The target is an acetyltransferase from Gammaproteobacteria.

Target sequence: MKMSVFSCVIKDVKRYDQKVLYGFVIALTKIGFWAVLNYRLGKLMREQIKIPILKQILWFLTGLTRLVINIITGIDIPYSANIGGGFKICHFGTIFISSKVVIGDNCTIHQGVTIGKGGHNTETDEPVIGNDVFIGANATVIGAITIGSRVRIGSNVCCYKSINDDMTVVANRIRVIKHENSSVT

Starting minibinder sequence: SRARFFLNRIREIAEQNANNPKKLGEVLQMMRRAGMSADVIAAALFILRLYGYNSREERLELLRKDAGFSEEEAEEVIRRYEERVRAAQ

The two are predicted to dock like this:
Amino acid sequence: MKMSVFSCVIKDVKRYDQKVLYGFVIALTKIGFWAVLNYRLGKLMREQIKIPILKQILWFLTGLTRLVINIITGIDIPYSANIGGGFKICHFGTIFISSKVVIGDNCTIHQGVTIGKGGHNTETDEPVIGNDVFIGANATVIGAITIGSRVRIGSNVCCYKSINDDMTVVANRIRVIKHENSSVT
Amino acid sequence: SRARFFLNRIREIAEQNANNPKKLGEVLQMMRRAGMSADVIAAALFILRLYGYNSREERLELLRKDAGFSEEEAEEVIRRYEERVRAAQ
């Protein structure tokens, strides 16, 4: 059974507190929650309303609210993305999610995350992400790849390969290079 | 190529532990969310027949309970699965 928008929003709220009322109060103070809520309500409206005149007005208004959210928060979630319940965006900042991205339930992403196409390819497929995935700050998840459930993607990771369930992806080791001393003598 | 990735994932999970409907359900759910056709999902069930999901009730439970398919979606997938079984004889 496809989860209703109300069930998704309740799961979103529960990411902030198990008690829905307290969770809702906390969520209202979080910019990431507003971006997710706009996504869910706008998506619902665009999918349910088919009357031509009302549809035109609705698409304009939801396009405007998405633009406003993007300008204020730096978070861009297209209504065409398919995101499960309990989606949590920690902090805010430049976050980009591409139009055909699929994300499962109870996923968490941090600021600076990009999920989308890889480079200039004409391929239309984009990442499919499972349940209970964590994506650390400034990570990039790109390409026609699949991320399994309960995967943790570390901060600053560029993930361009499919990852099986129950894995952690870490960045390359840093290289520590000693500055070459110039002889002033 | 995505369909092949999902079908390989189903095979891998079943080979490691055939009695793991939770993980199998997660992959089937991902396939549905990714827009995979009922025929591709039926191919996943066709693979699973090798590992123990041999009754209609077991397949229906996997699709409905573990993968979250609607009754209509699950029946369509099972219909396509049955066509594949018949074609393989």
């Amino acid at each position: 059974m496809k989860m209703s928008v109300f069930s998704c929003v309740i799961k979103d709220v529960k990411r902030y507190d198990q008690k829905v009322l307290y969770g809702f109060v906390i969520a209202l103070t979080k910019i990431g929650f507003w971006a997710v809520l706009n996504y869910r309500l706008g998506k619902l409206m665009r999918e349910q309303i088919k009357i031509p005149i009302l549809k035109q007005i609705l698409w304009f208004l939801t396009g405007l609210t998405r633009l406003v959210i993007n300008i204020i928060t730096g978070i861009d979630i297209p209504y065409s993305a398919n995101i499960g319940g309990g989606f949590k965006i920690c902090h805010f900042g430049t976050i980009f999610i591409s139009s055909k991205v699929v994300i499962g339930d109870n996923c968490t992403i941090h600021q600076g995350v990009t999920i989308g196409k890889g480079g200039h390819n004409t391929e239309t497929d984009e990442p499919v992400i499972g349940n209970d995935v964590f994506i650390g700050a400034n990570a990039t998840v790109i390409g026609a790849i699949t991320i399994g459930s309960r995967v943790r993607i570390g901060s600053n990771v560029c993930c361009y390969k499919s990852i099986n369930d129950d894995m952690t992806v870490v960045a390359n080791r840093i290289r520590v290079i000693k500055h070459e001393n110039s002889s002033v003598t | 190529s995505r369909a092949r990735f999902f079908l390989n994932r189903i095979r891998e999970i079943a080979e490691q532990n055939a009695n793991n409907p939770k993980k199998l359900g997660e992959v089937l759910q991902m396939m549905r969310r990714a827009g995979m056709s009922a025929d591709v999902i039926a191919a996943a069930l066709f693979i699973l027949r090798l590992y123990g999901y041999n009754s209609r009730e077991e397949r229906l439970e996997l699709l409905r309970k573990d993968a979250g398919f609607s009754e209509e979606e699950a029946e369509e997938v099972i219909r396509r699965y049955e066509e594949r079984v018949r074609a393989a004889q």

All structures and binding effects described here are inferred by computation, and none has been measured.

## Mutant 1: E26D

Binder E26, in helix 2, forms a salt bridge with target R150 but also lies near the like charge of target D165. Shortening it to aspartate is predicted to be helpful, and this mutant becomes the parent sequence.

D26 keeps the salt bridge, gains a hydrogen bond to target N131 and rests against target S149. The shorter side chain probably holds its carboxylate where it can pair with R150 without being repelled by D165.

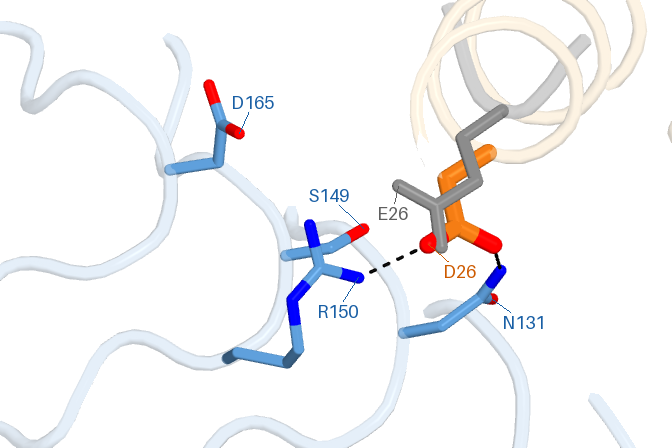
E26D beside target N131, S149, R150 and D165, with the old side chain in gray, the new one in orange and target residues in blue. In every panel, a dashed line is a polar contact in that particular model; a bond that most other predictions lack is treated as absent in the text.

## Mutant 2: F5Y, A18P, K23R, R32F

Binder F5, in helix 1, lies against target T146 and S162, while loop residue A18 has no lasting contact. In helix 2, K23 pairs with target D166 and R32 grazes target K2. Together the substitutions are predicted to be helpful, and all four enter the parent sequence.

Y5 stays on T146 and hydrogen bonds to target N164. R23 bridges to both D165 and D166, though it sits near the target's positive R150. F32 settles against target M1, joined by binder Q29 and F69, and P18 makes no steady contact. Wider charge pairing and a nonpolar cover for M1 could both contribute, but no single substitution can be credited.

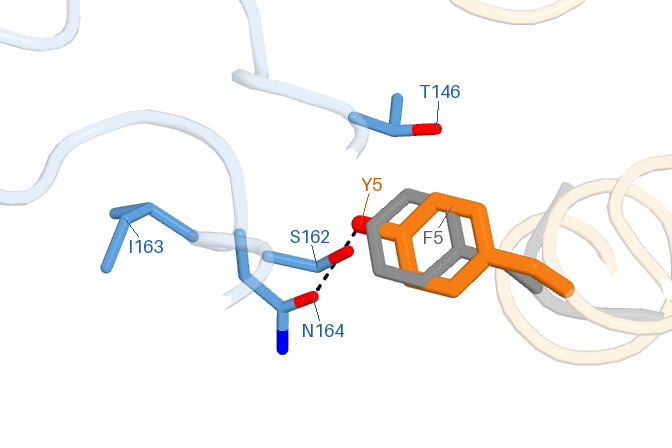
F5Y with target T146, S162, I163 and N164.

## Mutant 3: Y5H

In the parent sequence, binder Y5 touches target T146 and hydrogen bonds to N164. Histidine here is predicted to be very harmful.

H5 still meets T146 but loses the bond to N164, and binder R2 loses its bond to the backbone of target I145. A smaller, more polar ring probably covers this surface less well than phenylalanine or tyrosine.

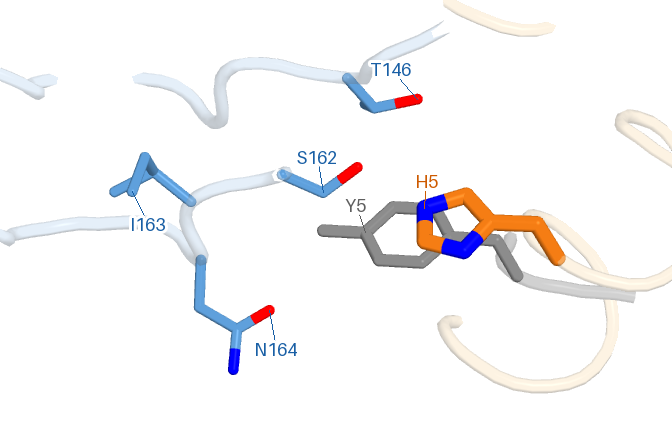
Y5H with target T146, S162, I163 and N164.

## Mutant 4: E12Y, G68V

Binder E12, in helix 1, only brushes target N164, and loop residue G68 does the same to target M1. The pair is predicted to be harmful, so neither is kept.

Y12 finds no stable partner, and V68 skims target K2. The binder gains a backbone hydrogen bond from A67 to target M3 and a salt bridge from E73 to K2. However, Q29 and F32 leave M1, R23 loses target D165, and binder D66 approaches the like charge of target D105. A branched residue in place of glycine may rearrange the contacts around the loop, although a role for E12Y cannot be excluded.

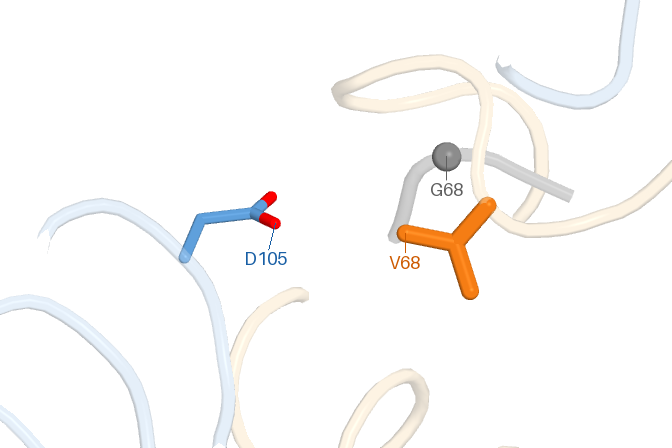
G68V with target D105, the old binder laid onto the new pose.

## Mutant 5: R23N, D26Q

Binder R23 pairs with target D165 and D166, and D26 engages target N131, S149 and R150. Replacing both with neutral amides is predicted to be strongly harmful.

N23 and Q26 each hydrogen bond to R150, but the salt bridges at both positions disappear. Relieving the repulsion between R23 and R150 apparently does not make up for losing charges that complement this patch.

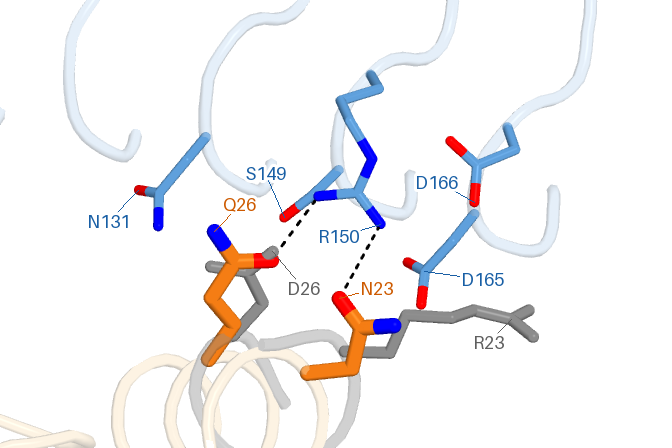
D26Q and R23N with target N131, S149, R150, D165 and D166.

## Mutant 6: R2N

Binder R2, at the start of helix 1, hydrogen bonds to the backbone of target E126 and I145 and leans on V128. The change to asparagine is predicted to be very harmful.

N2 makes only glancing contact with target D125, V128, A144 and T146. It is likely too short to reproduce arginine's combination of packing and hydrogen bonding to backbone carbonyls.

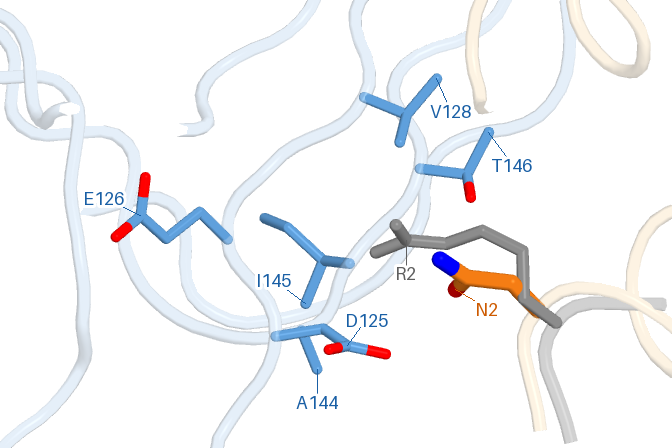
R2N with target D125, E126, V128, A144, I145 and T146.

## Mutant 7: R9Q

Further along helix 1, binder R9 lies against target N164 and forms a salt bridge with D165. Glutamine in its place is predicted to be highly harmful.

Q9 hardly reaches either residue. With no other contacts changing, the loss of arginine's length and positive charge is the likely cause.

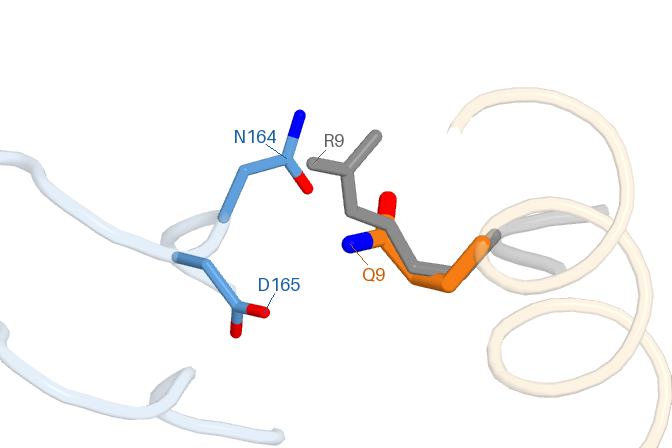
R9Q with target N164 and D165.

## Mutant 8: R2Q, R9H, D26N, A34F

Binder R2 holds the target backbone at E126 and I145, R9 pairs with target D165, and D26 pairs with target R150. A34, in helix 2, sits against target V128. This combination is predicted to be severely harmful.

The modelled complex is too uncertain for new contacts to be read. Three charged residues are replaced at once, and phenylalanine may crowd V128, but their shares of the loss cannot be separated.

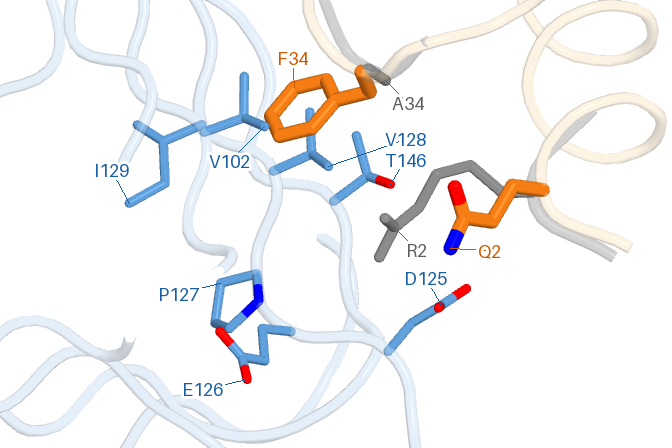
R2Q and A34F with target V102, D125, E126, P127, V128, I129 and T146, the mutant laid onto the parent's pose.

## Mutant 9: F6M

Binder F6, in helix 1, rests on target T146. Exchanging it for methionine is predicted to be harmful, and the parent sequence stands.

M6 touches the same residue, so the contacts do not explain the result. A rigid, flat ring may simply fit better than a flexible chain.

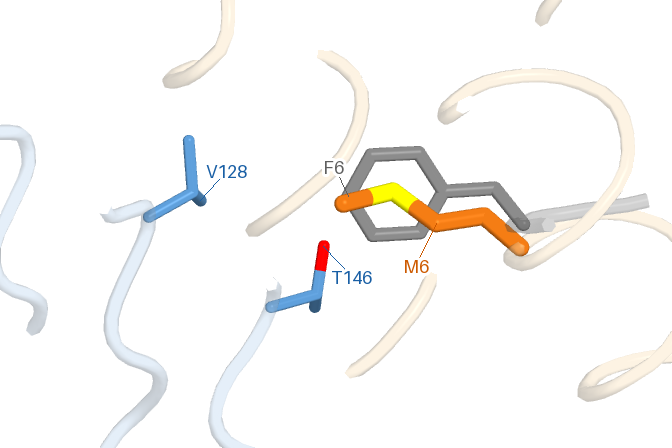
F6M with target V128 and T146.

## Mutant 10: R2M, F69L

Binder R2 contacts target V128 and the backbone of E126 and I145, while loop residue F69 lies against target M1. The double mutant is predicted to be very harmful.

M2 preserves the V128 contact but cannot donate the hydrogen bonds. L69 still meets M1, and binder R33 gains a backbone hydrogen bond with target N82. Together with R2N, this suggests that position 2 needs both reach and a hydrogen-bonding tip, though F69L may add to the loss.

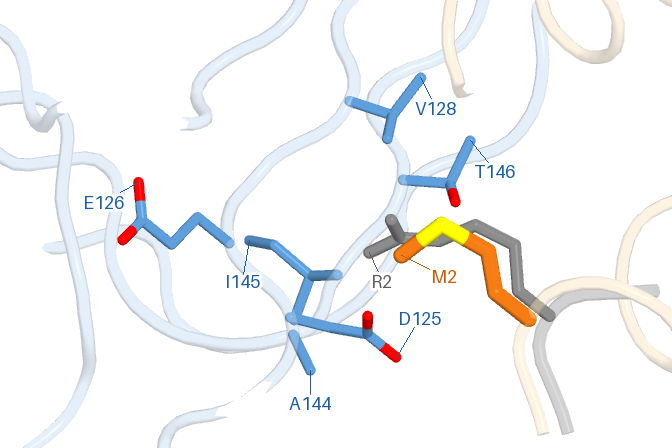
R2M with target D125, E126, V128, A144, I145 and T146.

## Mutant 11: P21V, V27N

Binder P21 and V27 both belong to helix 2, and neither has a steady contact with the target. These substitutions are predicted to be helpful, and both pass into the parent sequence.

V21 still has no stable partner, whereas N27 hydrogen bonds to target D165. Binder R9 gains a hydrogen bond to target N164 as Y5 loses its own. R23 draws against D165 and gives up D166, and R33 makes a backbone hydrogen bond with target N82. A fuller polar network around D165 is a plausible reason, but an effect of P21V on the helix is also possible.

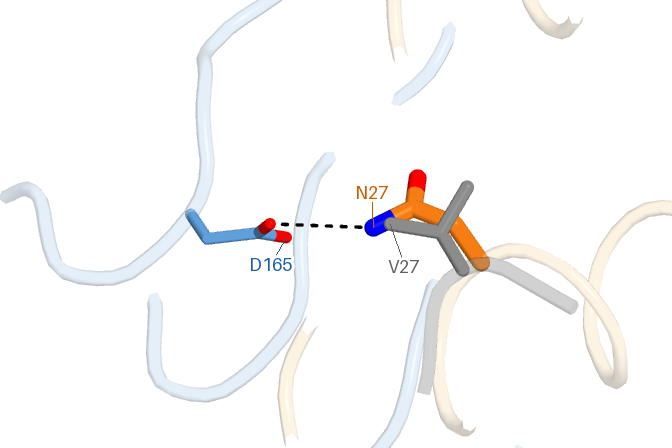
V27N with target D165.

## Mutant 12: A34G

The methyl group of binder A34 contacts target V128. Removing it is predicted to be harmful.

G34 only grazes target V102 and V128. Binder R23 switches from target D165 to D166 and R33 loses its bond with N82, while Y5 regains N164 and M30 meets G148. Glycine probably leaves a small gap and may also loosen helix 2.

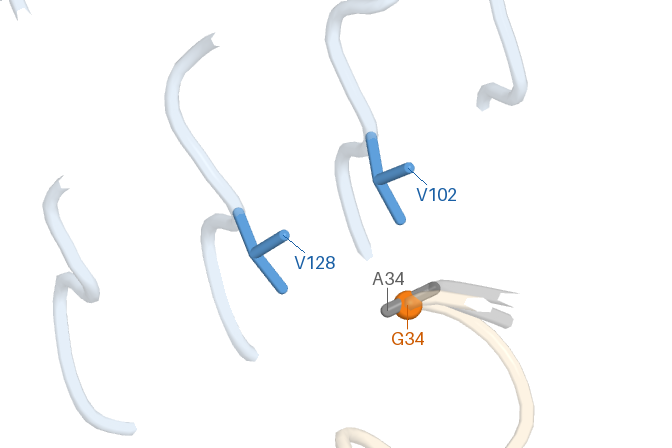
A34G with target V102 and V128.

## Mutant 13: F6L, R33D, S70A, E73A

Binder F6 touches target T146. R33, in helix 2, contacts target N82 and V102 and forms a salt bridge with D105. Loop residue S70 brushes target M1, and E73, in helix 5, hydrogen bonds to the backbone of M1. As a set, the substitutions are predicted to be severely harmful.

No reliable binding arrangement emerges. R33D is a natural suspect because it would put a negative charge beside D105, but the F6 ring and the E73 carboxylate are removed too.

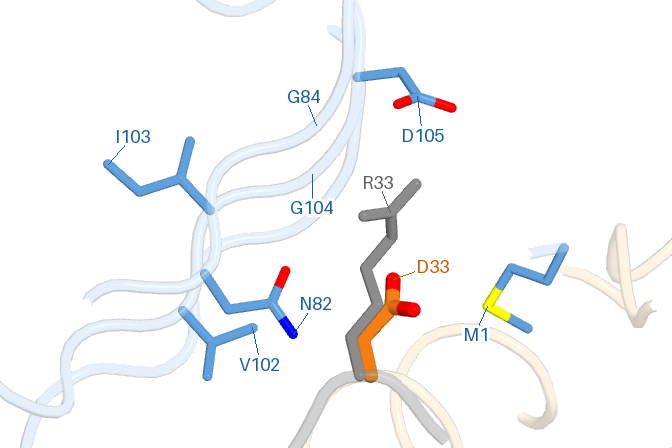
R33D with target M1, N82, G84, V102, I103, G104 and D105, the mutant laid onto the parent's pose.

## Mutant 14: Y5R, R23I, D26E, Q29R

Binder Y5 covers target T146 and S162, and R23 engages N164 and D165. D26 contacts target N131, S149 and R150, while Q29 touches M1 and hydrogen bonds to N131. Changing all four is predicted to be very harmful.

The prediction cannot place this mutant on the target with confidence. D26E reverses an earlier gain, Y5R removes an aromatic ring and R23I removes a partner for D165. Any of these, or the added charge at position 29, could contribute.

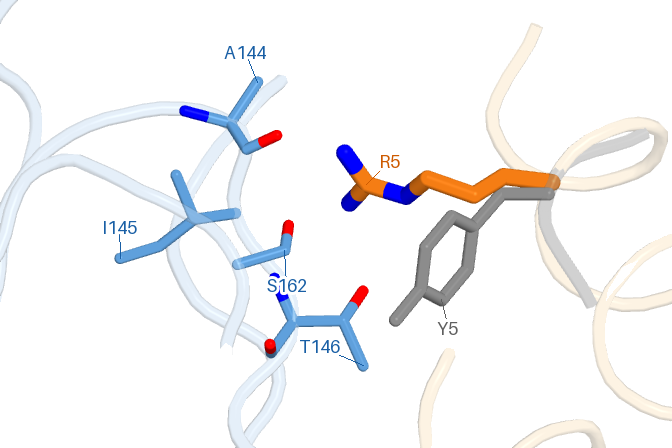
Y5R with target A144, I145, T146 and S162, the mutant laid onto the parent's pose.

## Mutant 15: N27E

Binder N27 hydrogen bonds to target D165. Glutamate at this position is predicted to be strongly harmful.

The docking becomes too uncertain to assign contacts. The likely problem is a carboxylate facing D165, which would replace a hydrogen bond with repulsion. The earlier valine, being neutral, carries no such penalty.

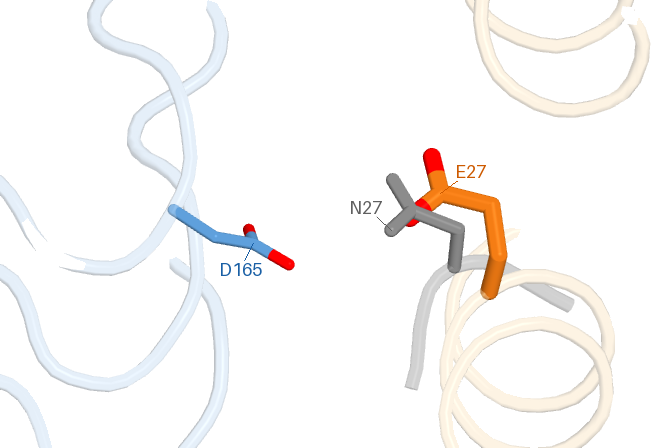
N27E with target D165.

## Mutant 16: D26S

Binder D26 pairs with target R150, hydrogen bonds to N131 and touches S149. For serine, the change is predicted to be very harmful.

S26 retains only the bond to N131, and binder R23 and N27 both lose target D165. The aspartate therefore seems to supply a needed charge and to help position its neighbours.

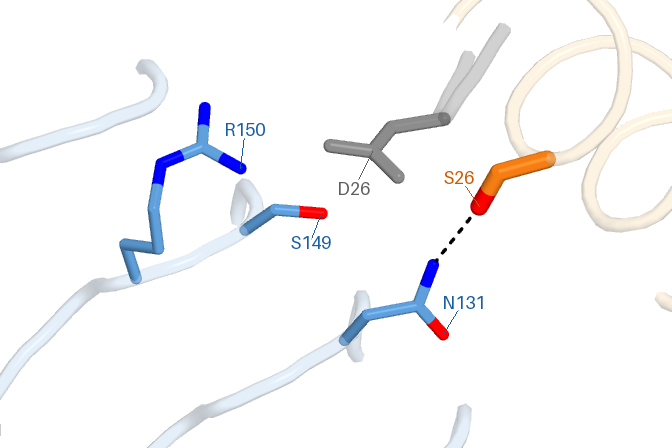
D26S with target N131, S149 and R150.

## What the target wants

The best design is mutant 11, which carries F5Y, A18P, P21V, K23R, E26D, V27N and R32F. It is predicted to bind far better than the starting design, with a confidently modelled interface.

Final sequence: SRARYFLNRIREIAEQNPNNVKRLGDNLQMMFRAGMSADVIAAALFILRLYGYNSREERLELLRKDAGFSEEEAEEVIRRYEERVRAAQ

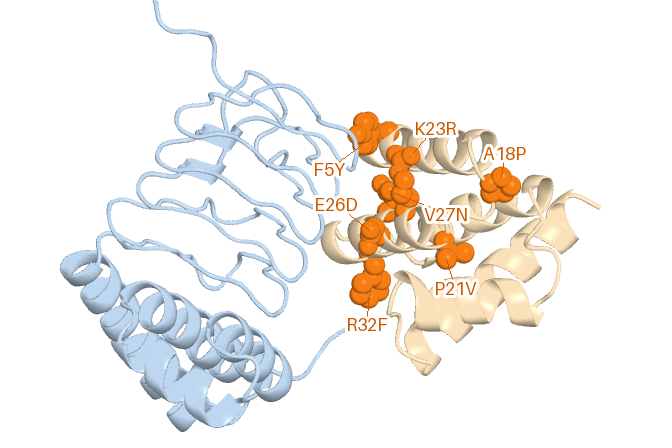
The whole final complex, with the target in pale blue, the binder in pale orange and side chains that differ from the start as orange spheres.

The predictions favor a binder whose first two helices match the charges on the target's loops. Target R150 is best met by aspartate at binder position 26, where glutamate does less well and serine much worse. Target D165 suits arginine at position 9, and in the best design it also pairs with R23 and accepts a hydrogen bond from N27. Binder R33 answers target D105, although its contribution is not tested alone.

Elsewhere, the predictions favor arginine at binder position 2 to reach the target backbone at E126, large aromatic rings at 5 and 6 over T146, and alanine at 34 against V128. Binder Q29, F32, F69 and E73 gather around target M1, with less evidence for their individual roles.

The changes to avoid, on these predictions, are shortening or neutralizing binder R2 and R9, removing the charge at 26, shrinking the ring at 5 or losing the one at 6, and placing glycine at 34. Acidic side chains are best kept away from target D165, and probably from D105 as well.